The binder covers a surface formed by an exposed strand and several neighboring helices, with many nonpolar side chains among them. This surface belongs to a Pseudomonas solute-binding protein family 3/N-terminal domain-containing protein.

Target sequence: METNRGTGFFTRPSLVEQALTRWFLFSLSERPIWLNSLDDARQYHIATVKQDVGEQYMMAHGFQVGKELQSSSMYENTYRKLKVDHVELWISNELNAIHLMRKNGDDPEMTMVRSLPLPELSSEEGLYMAFSPATPDATVERFRAELDRIKQDGTYHAIVKKWLQGPSH

Starting minibinder, 77 residues: RSRFSEAEAERIISSAERFVKRRAELEASGEATEEDEEEPDEFDEDDPYDVRFKRKGSVVAHYFLLLELLAQVLLNA

Folding the sequences together gives this model.
Amino acid sequence: METNRGTGFFTRPSLVEQALTRWFLFSLSERPIWLNSLDDARQYHIATVKQDVGEQYMMAHGFQVGKELQSSSMYENTYRKLKVDHVELWISNELNAIHLMRKNGDDPEMTMVRSLPLPELSSEEGLYMAFSPATPDATVERFRAELDRIKQDGTYHAIVKKWLQGPSH
Amino acid sequence: RSRFSEAEAERIISSAERFVKRRAELEASGEATEEDEEEPDEFDEDDPYDVRFKRKGSVVAHYFLLLELLAQVLLNA
Repeated sequence: METNRGTGFFTRPSLVEQALTRWFLFSLSERPIWLNSLDDARQYHIATVKQDVGEQYMMAHGFQVGKELQSSSMYENTYRKLKVDHVELWISNELNAIHLMRKNGDDPEMTMVRSLPLPELSSEEGLYMAFSPATPDATVERFRAELDRIKQDGTYHAIVKKWLQGPSH
Repeated sequence: RSRFSEAEAERIISSAERFVKRRAELEASGEATEEDEEEPDEFDEDDPYDVRFKRKGSVVAHYFLLLELLAQVLLNA
């Protein structure tokens, strides 16, 4: 069982990092929304990024751009729409949401609630490093071995956790 | 002990840093979506240390995390 994509990685190695792909529907802490299922979100307006995996996921579940989904071409506009109450919910990757909140001077723990986890979406997409075709296979295999080592010793997960919590503590 | 020399690690990390800097500049200008859709990335065919990060719809925060992971792997620190 080699790559999870097959044709896209025929000549180049890649890594898939599932821990970096947690997705949620978010709402503001000052106007919190608690959801029990994706269907509960249908009564709200939801900020999405045009054609990203979050918008595609919502559309695959029967949500429509121009109805429940308010699409933006710029990621920053989705958080802005939530802040000014143009939408009630925001679909985003957890790391992206935390980054954008901090970029705007907001403390994520004080600003947002995770209204609904989206585990199906969280398990579909990964992040990976792509090496030049000129990179010797032995160099790529050394990299893979070391990456596995830091996953086994907990260093990888500590780094991811650091980025999720941020330096404001 | 790291399996990468300092010189080897620095070249790979520098390549990744240039990639991330370019992506950050594109994102600040407001036009990064066309590259995400039309990719592939153009590698320097003669540079065995050229590395890129891939994910549809990535934002710069993901790249900085990936840079730290890359440095940890290469420098064993």

All structures and effects here come from computational prediction, not measurement. Each design modifies the working design, meaning the best so far, and its substitutions carry forward only where stated.

## Design 1

Problem: Is the F43D+L74Y variant worse at binding than the starting design?

Solution: Yes, it is predicted to be worse. Binder loop residue F43 originally rests on target residues A130 to P133, and L74, in helix 3, on target F143. The variant cannot be placed reliably. Lost nonpolar packing is a plausible cause, at either position.

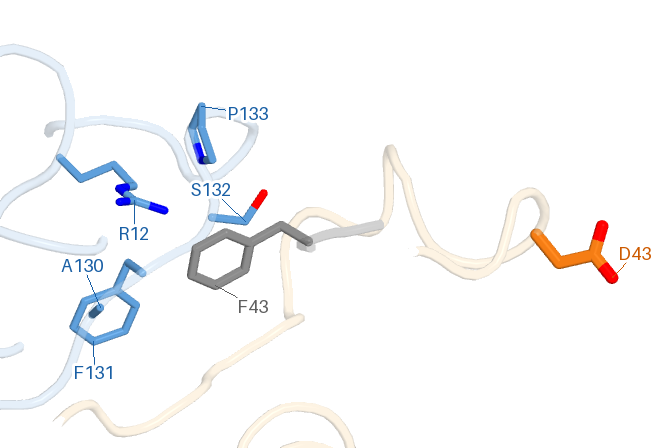
F43D overlaid on the earlier pose near target A130 to P133, with the old side chain gray, the new one orange and target residues blue. Each close-up shows one of several predicted models, with close polar atoms joined by dashes; the text follows the consensus of the predictions, so the two can differ.

## Design 2

Problem: Is L65A something I'd regret ordering?

Solution: Probably; predicted binding gets worse. L65, in binder helix 3, nestles against target L20, L95 and W163. With alanine, no dependable binding arrangement emerges, suggesting that this hydrophobic patch needs more than a methyl group.

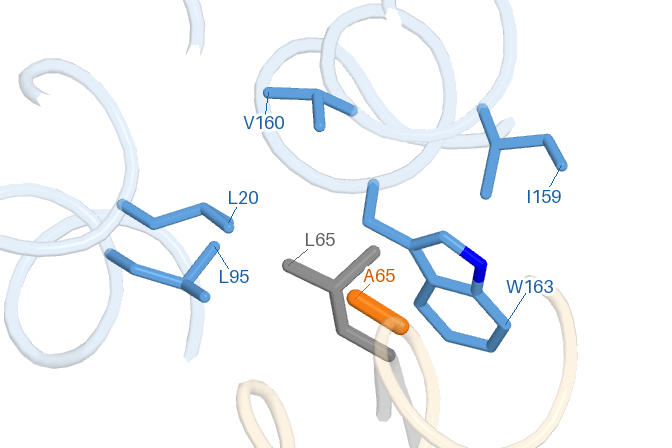
L65A beside target L20, L95 and W163.

## Design 3

Problem: Does E37K+V59T gain or lose affinity?

Solution: It gains predicted affinity and becomes the working design. In a binder loop, T59 keeps valine's packing against target N96 and adds a hydrogen bond to it, while binder A61 gains contact with target L95. Position 37, in helix 2, has no stable partner before or after. Threonine's hydroxyl may explain the gain, but neither substitution is tested alone.

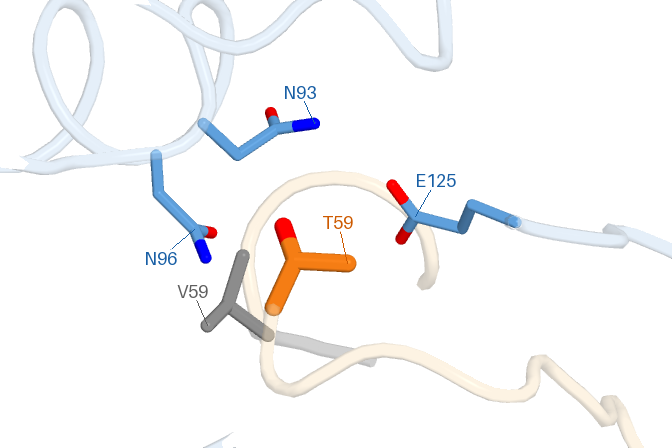
V59T near target N93 and N96, with the old binder overlaid on the new pose.

## Design 4

Problem: Is binding preserved, improved or reduced following E39D+V51T?

Solution: Reduced, in the prediction. Binder strand position 51 touches target F131 either way, loop position 39 makes no lasting contact, and binder L65 gains target I159. These contacts do not explain the decline, though a polar hydroxyl may suit the aromatic neighbor poorly.

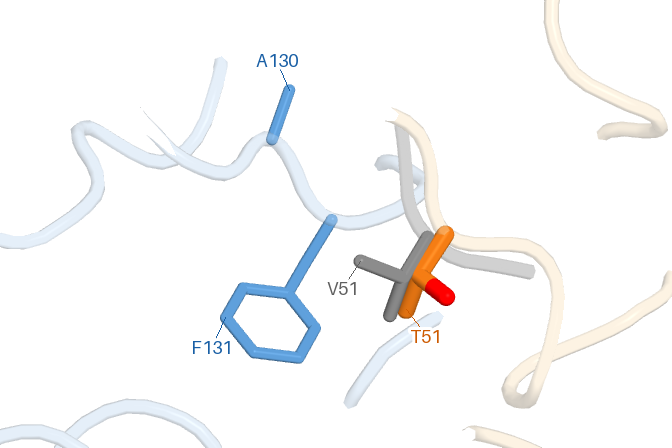
V51T beside target A130 and F131.

## Design 5

Problem: Does R52Y+F53N give better affinity than the working design has?

Solution: No, poorer predicted affinity. In the binder's strand, R52 pairs backbone to backbone with target A130, and F53 lies against target M129. Both contacts vanish and the binder shifts. Losing the aromatic ring may unseat the strand, although R52Y could also contribute.

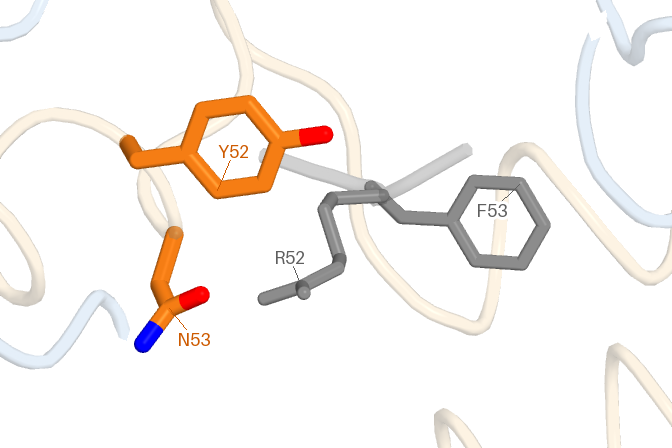
R52Y+F53N, with the old binder overlaid on the new pose and no target residue close enough to draw.

## Design 6

Problem: After E68G+Q72E, how well does this binder bind?

Solution: Less well than before, the model predicts. E68, in binder helix 3, touches target I159, forms a salt bridge with K162 and hydrogen-bonds to W163. Glycine loses all of this and may loosen the helix. Binder E72 retains glutamine's contacts with target T155 and I159, though its charge could also matter.

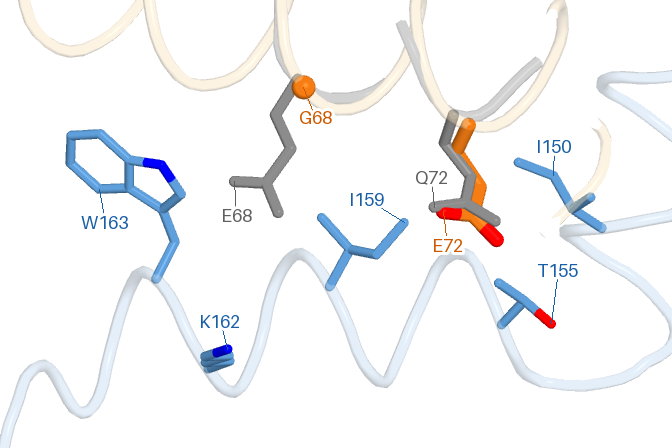
E68G+Q72E near target T155, I159, K162 and W163.

## Design 7

Problem: Is the D50V+Q72M variant worse at binding than the working design?

Solution: No, it is predicted to be better, and both substitutions stay. Binder loop position 50 keeps its backbone hydrogen bond with target S132. M72 still meets target T155 and I159 and now reaches I150. Extra nonpolar packing or removal of the aspartate's charge could be responsible.

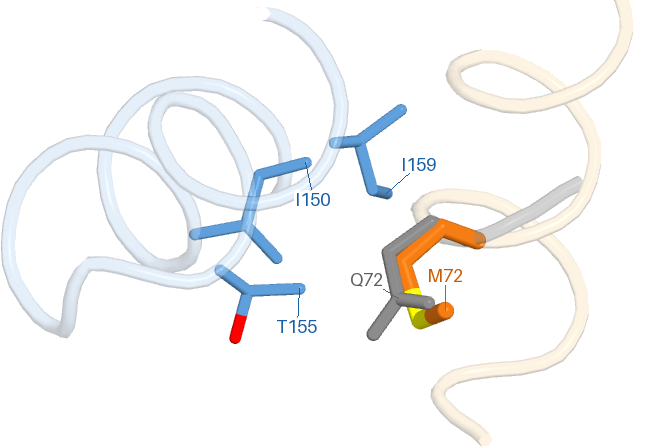
Q72M beside target I150, T155 and I159.

## Design 8

Problem: Would I regret ordering R55G?

Solution: No, it improves modelled binding and is kept. Binder loop residue R55 hydrogen-bonds to the backbone of target E125 and leans on G126 and L127; glycine only grazes the latter two. Lost contacts do not explain a gain, but glycine's flexibility may relieve strain just after the strand.

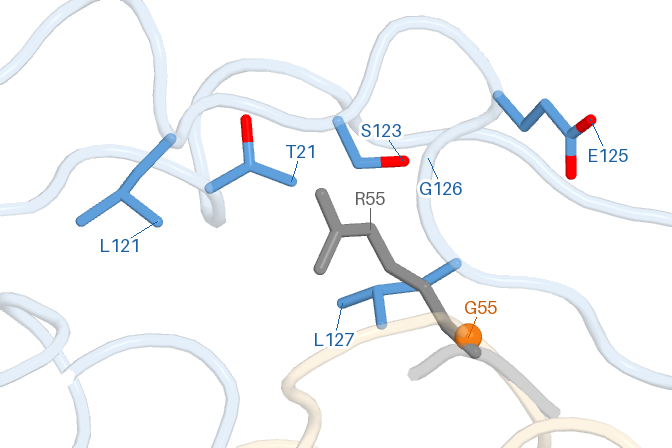
R55G near target E125, G126 and L127.

## Design 9

Problem: Does F64K+E68D gain or lose affinity?

Solution: Neither; predicted affinity is conserved. In binder helix 3, K64 lies against target H99 and W163 as phenylalanine does. D68 keeps the links to target I159, K162 and W163, so a shorter acid appears adequate in this pairing.

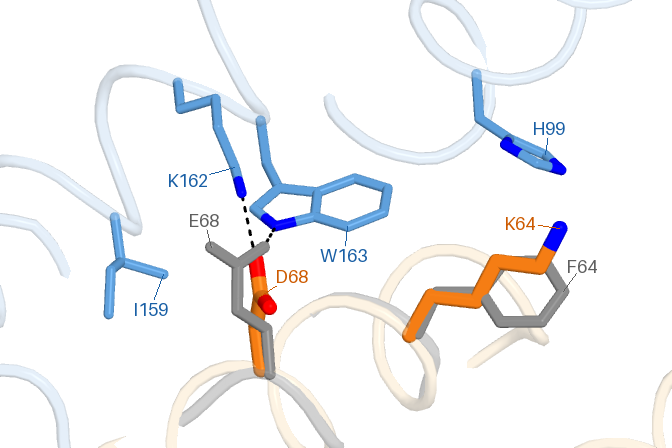
F64K+E68D beside target H99, I159, K162 and W163.

## Design 10

Problem: Is binding preserved, improved or reduced following K21A?

Solution: Preserved, as computed. Neither residue at this helix 1 position steadily engages the target. Elsewhere, binder E34 loses a hydrogen bond to target V53, and binder V73 loses target I150, without evident cost.

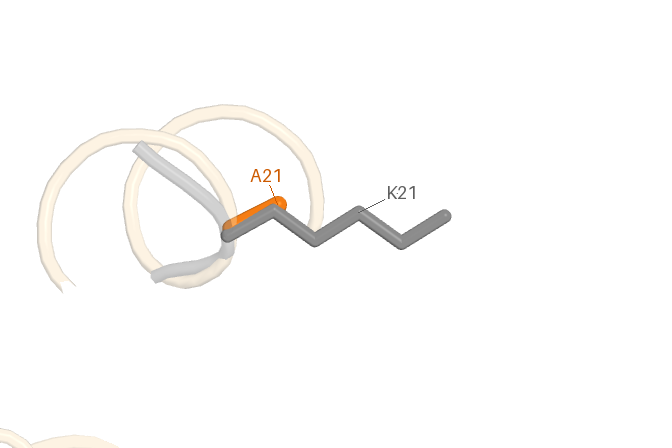
K21A, with no target residue close enough to draw.

## Design 11

Problem: Does L66A give better affinity than the working design has?

Solution: No, about equal predicted affinity. L66, in binder helix 3, presses against target M129, which alanine scarcely reaches. That contact seems dispensable, perhaps because binder F53 and L70 also cover the methionine.

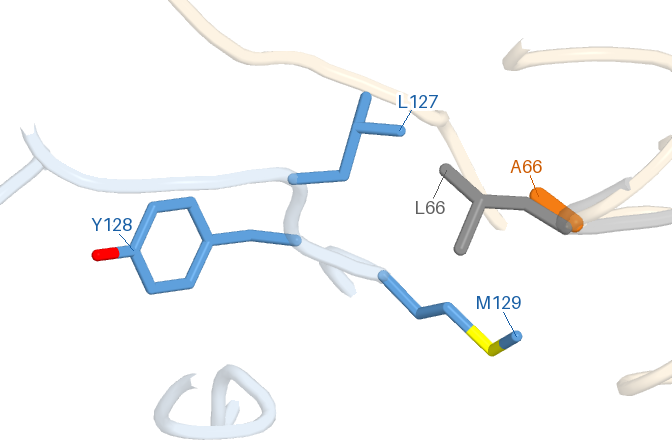
L66A near target L127, Y128 and M129.

## Design 12

Problem: After K54R+M72Q, how well does this binder bind?

Solution: It is expected to bind about as well as before. Binder strand residue R54 retains lysine's backbone pairing and packing with target Y128, and adds A130. Position 72 touches target T155 and I159 either way, so methionine appears unnecessary, at least alongside R54.

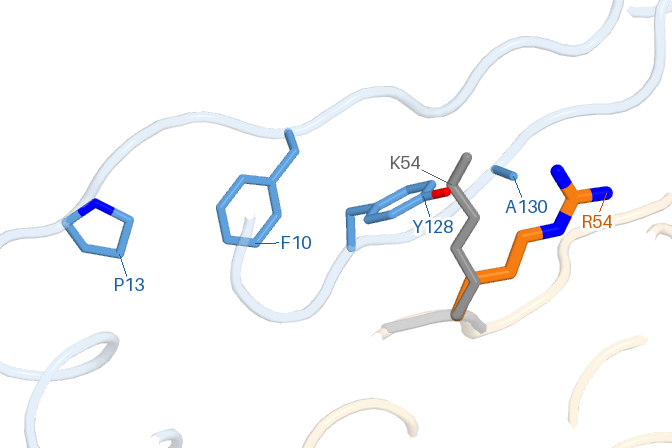
K54R beside target Y128 and A130.

## Design 13

Problem: Is the A7E variant worse at binding than the working design?

Solution: No, it is predicted to be equivalent. Position 7, in binder helix 1, has no consistent target contact in either form. Elsewhere, binder F43 gains target A130 and F131 while binder E34 loses interactions with target D52 and V53.

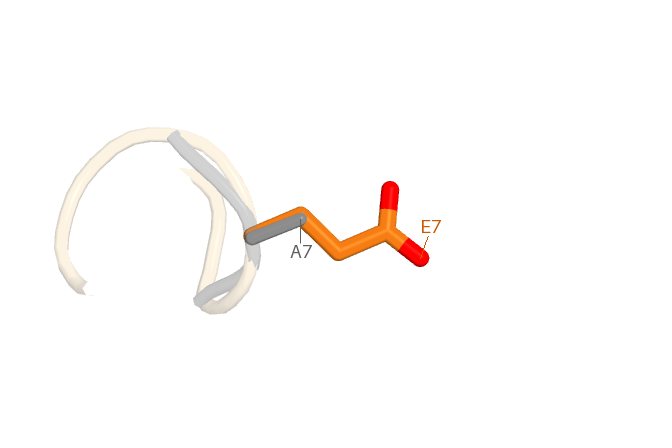
A7E, with no target residue near enough to show.

## Design 14

Problem: Is K54R+K56R something I'd regret ordering?

Solution: Not really; predicted binding is unchanged. Binder position 54 still pairs with target Y128, and loop position 56 still touches target V53. Both substitutions retain a long, positive side chain, which probably explains the tolerance.

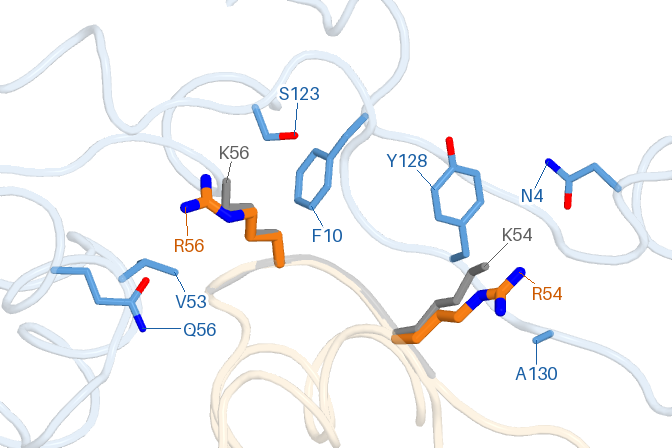
K54R+K56R near target V53 and Y128.

## Design 15

Problem: Does A28V+L66F gain or lose affinity?

Solution: Neither; computed affinity holds steady. Binder position 28, in helix 1, only brushes the target before and after. F66 extends leucine's contact with target M129 to F10 and L127, with no apparent benefit from the larger footprint.

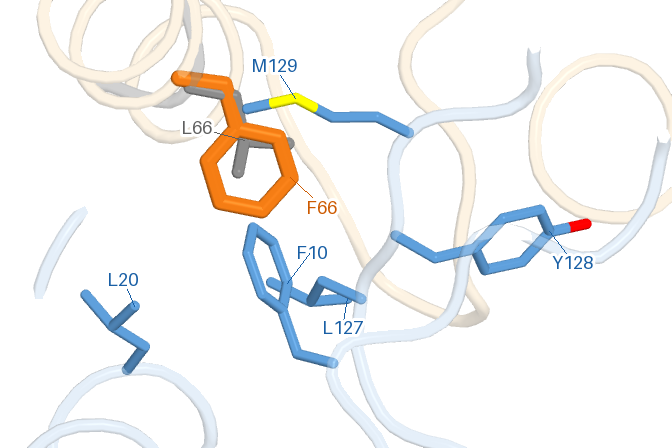
L66F beside target F10, L127 and M129.

## Design 16

Problem: Is binding preserved, improved or reduced following L66W+V73M?

Solution: Preserved, in the model. In binder helix 3, W66 touches target Y128 as well as M129. M73 keeps valine's contacts with target F143, E146, L147 and I150, adding M129 and a backbone hydrogen bond to R149. This surface seems to accept bulk without rewarding it.

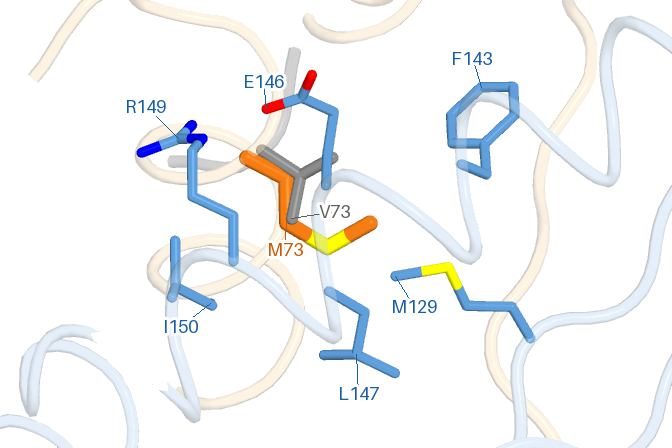
V73M among target M129, F143, E146, L147, R149 and I150.

## Design 17

Problem: Does E39R+V73A give better affinity than the working design has?

Solution: No, predicted affinity is about equal. Binder loop position 39 loses a glancing contact with target E2. A73 keeps target F143 and E146 but no longer reaches L147 or I150, suggesting that those contacts are not essential here.

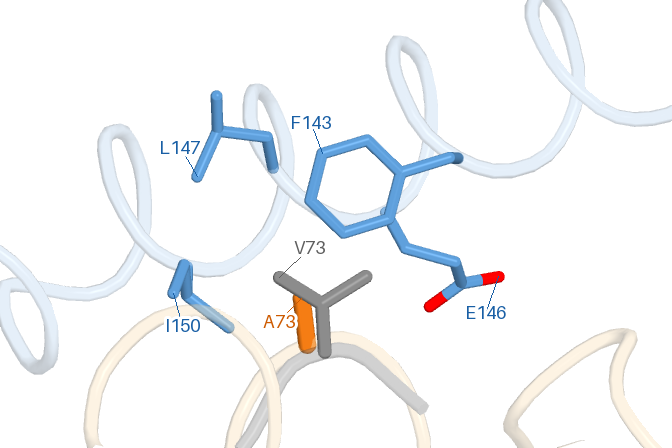
V73A near target F143, E146, L147 and I150.

## What this target wants

The best design is Design 8, carrying E37K+D50V+R55G+V59T+Q72M. It is predicted to bind far better than the start, with a confidently modelled interface.

Final sequence: RSRFSEAEAERIISSAERFVKRRAELEASGEATEEDKEEPDEFDEDDPYVVRFKGKGSTVAHYFLLLELLAMVLLNA

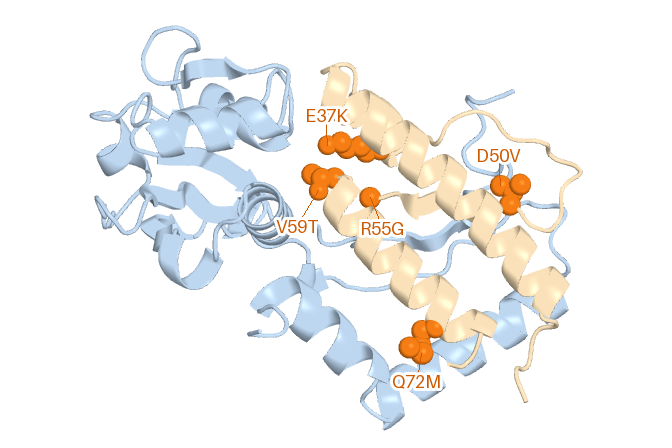
The final complex, with the target pale blue, the binder pale orange and side chains that differ from the start as orange spheres.

The predictions favor a binder whose residues 50 to 54 pair through their backbone with target Y128, A130 and S132, with nonpolar V51 and F53 covering target F131 and M129. Glycine is preferred to arginine at binder position 55. They also favor T59 beside target N96 together with K37, which hydrogen-bonds to target Y75 in the final complex, and V50 together with M72.

Along binder helix 3, they favor a substantial hydrophobic side chain at 65, against target W163, and apparently an acid at 68, facing target K162. Binder positions 66 and 73 tolerate both small and large nonpolar residues, so more contact is not automatically better.

The clearest substitution to avoid is L65A. Paired substitutions also argue, less directly, against more polar residues at binder positions 43, 51, 53 and 74, and against glycine at 68.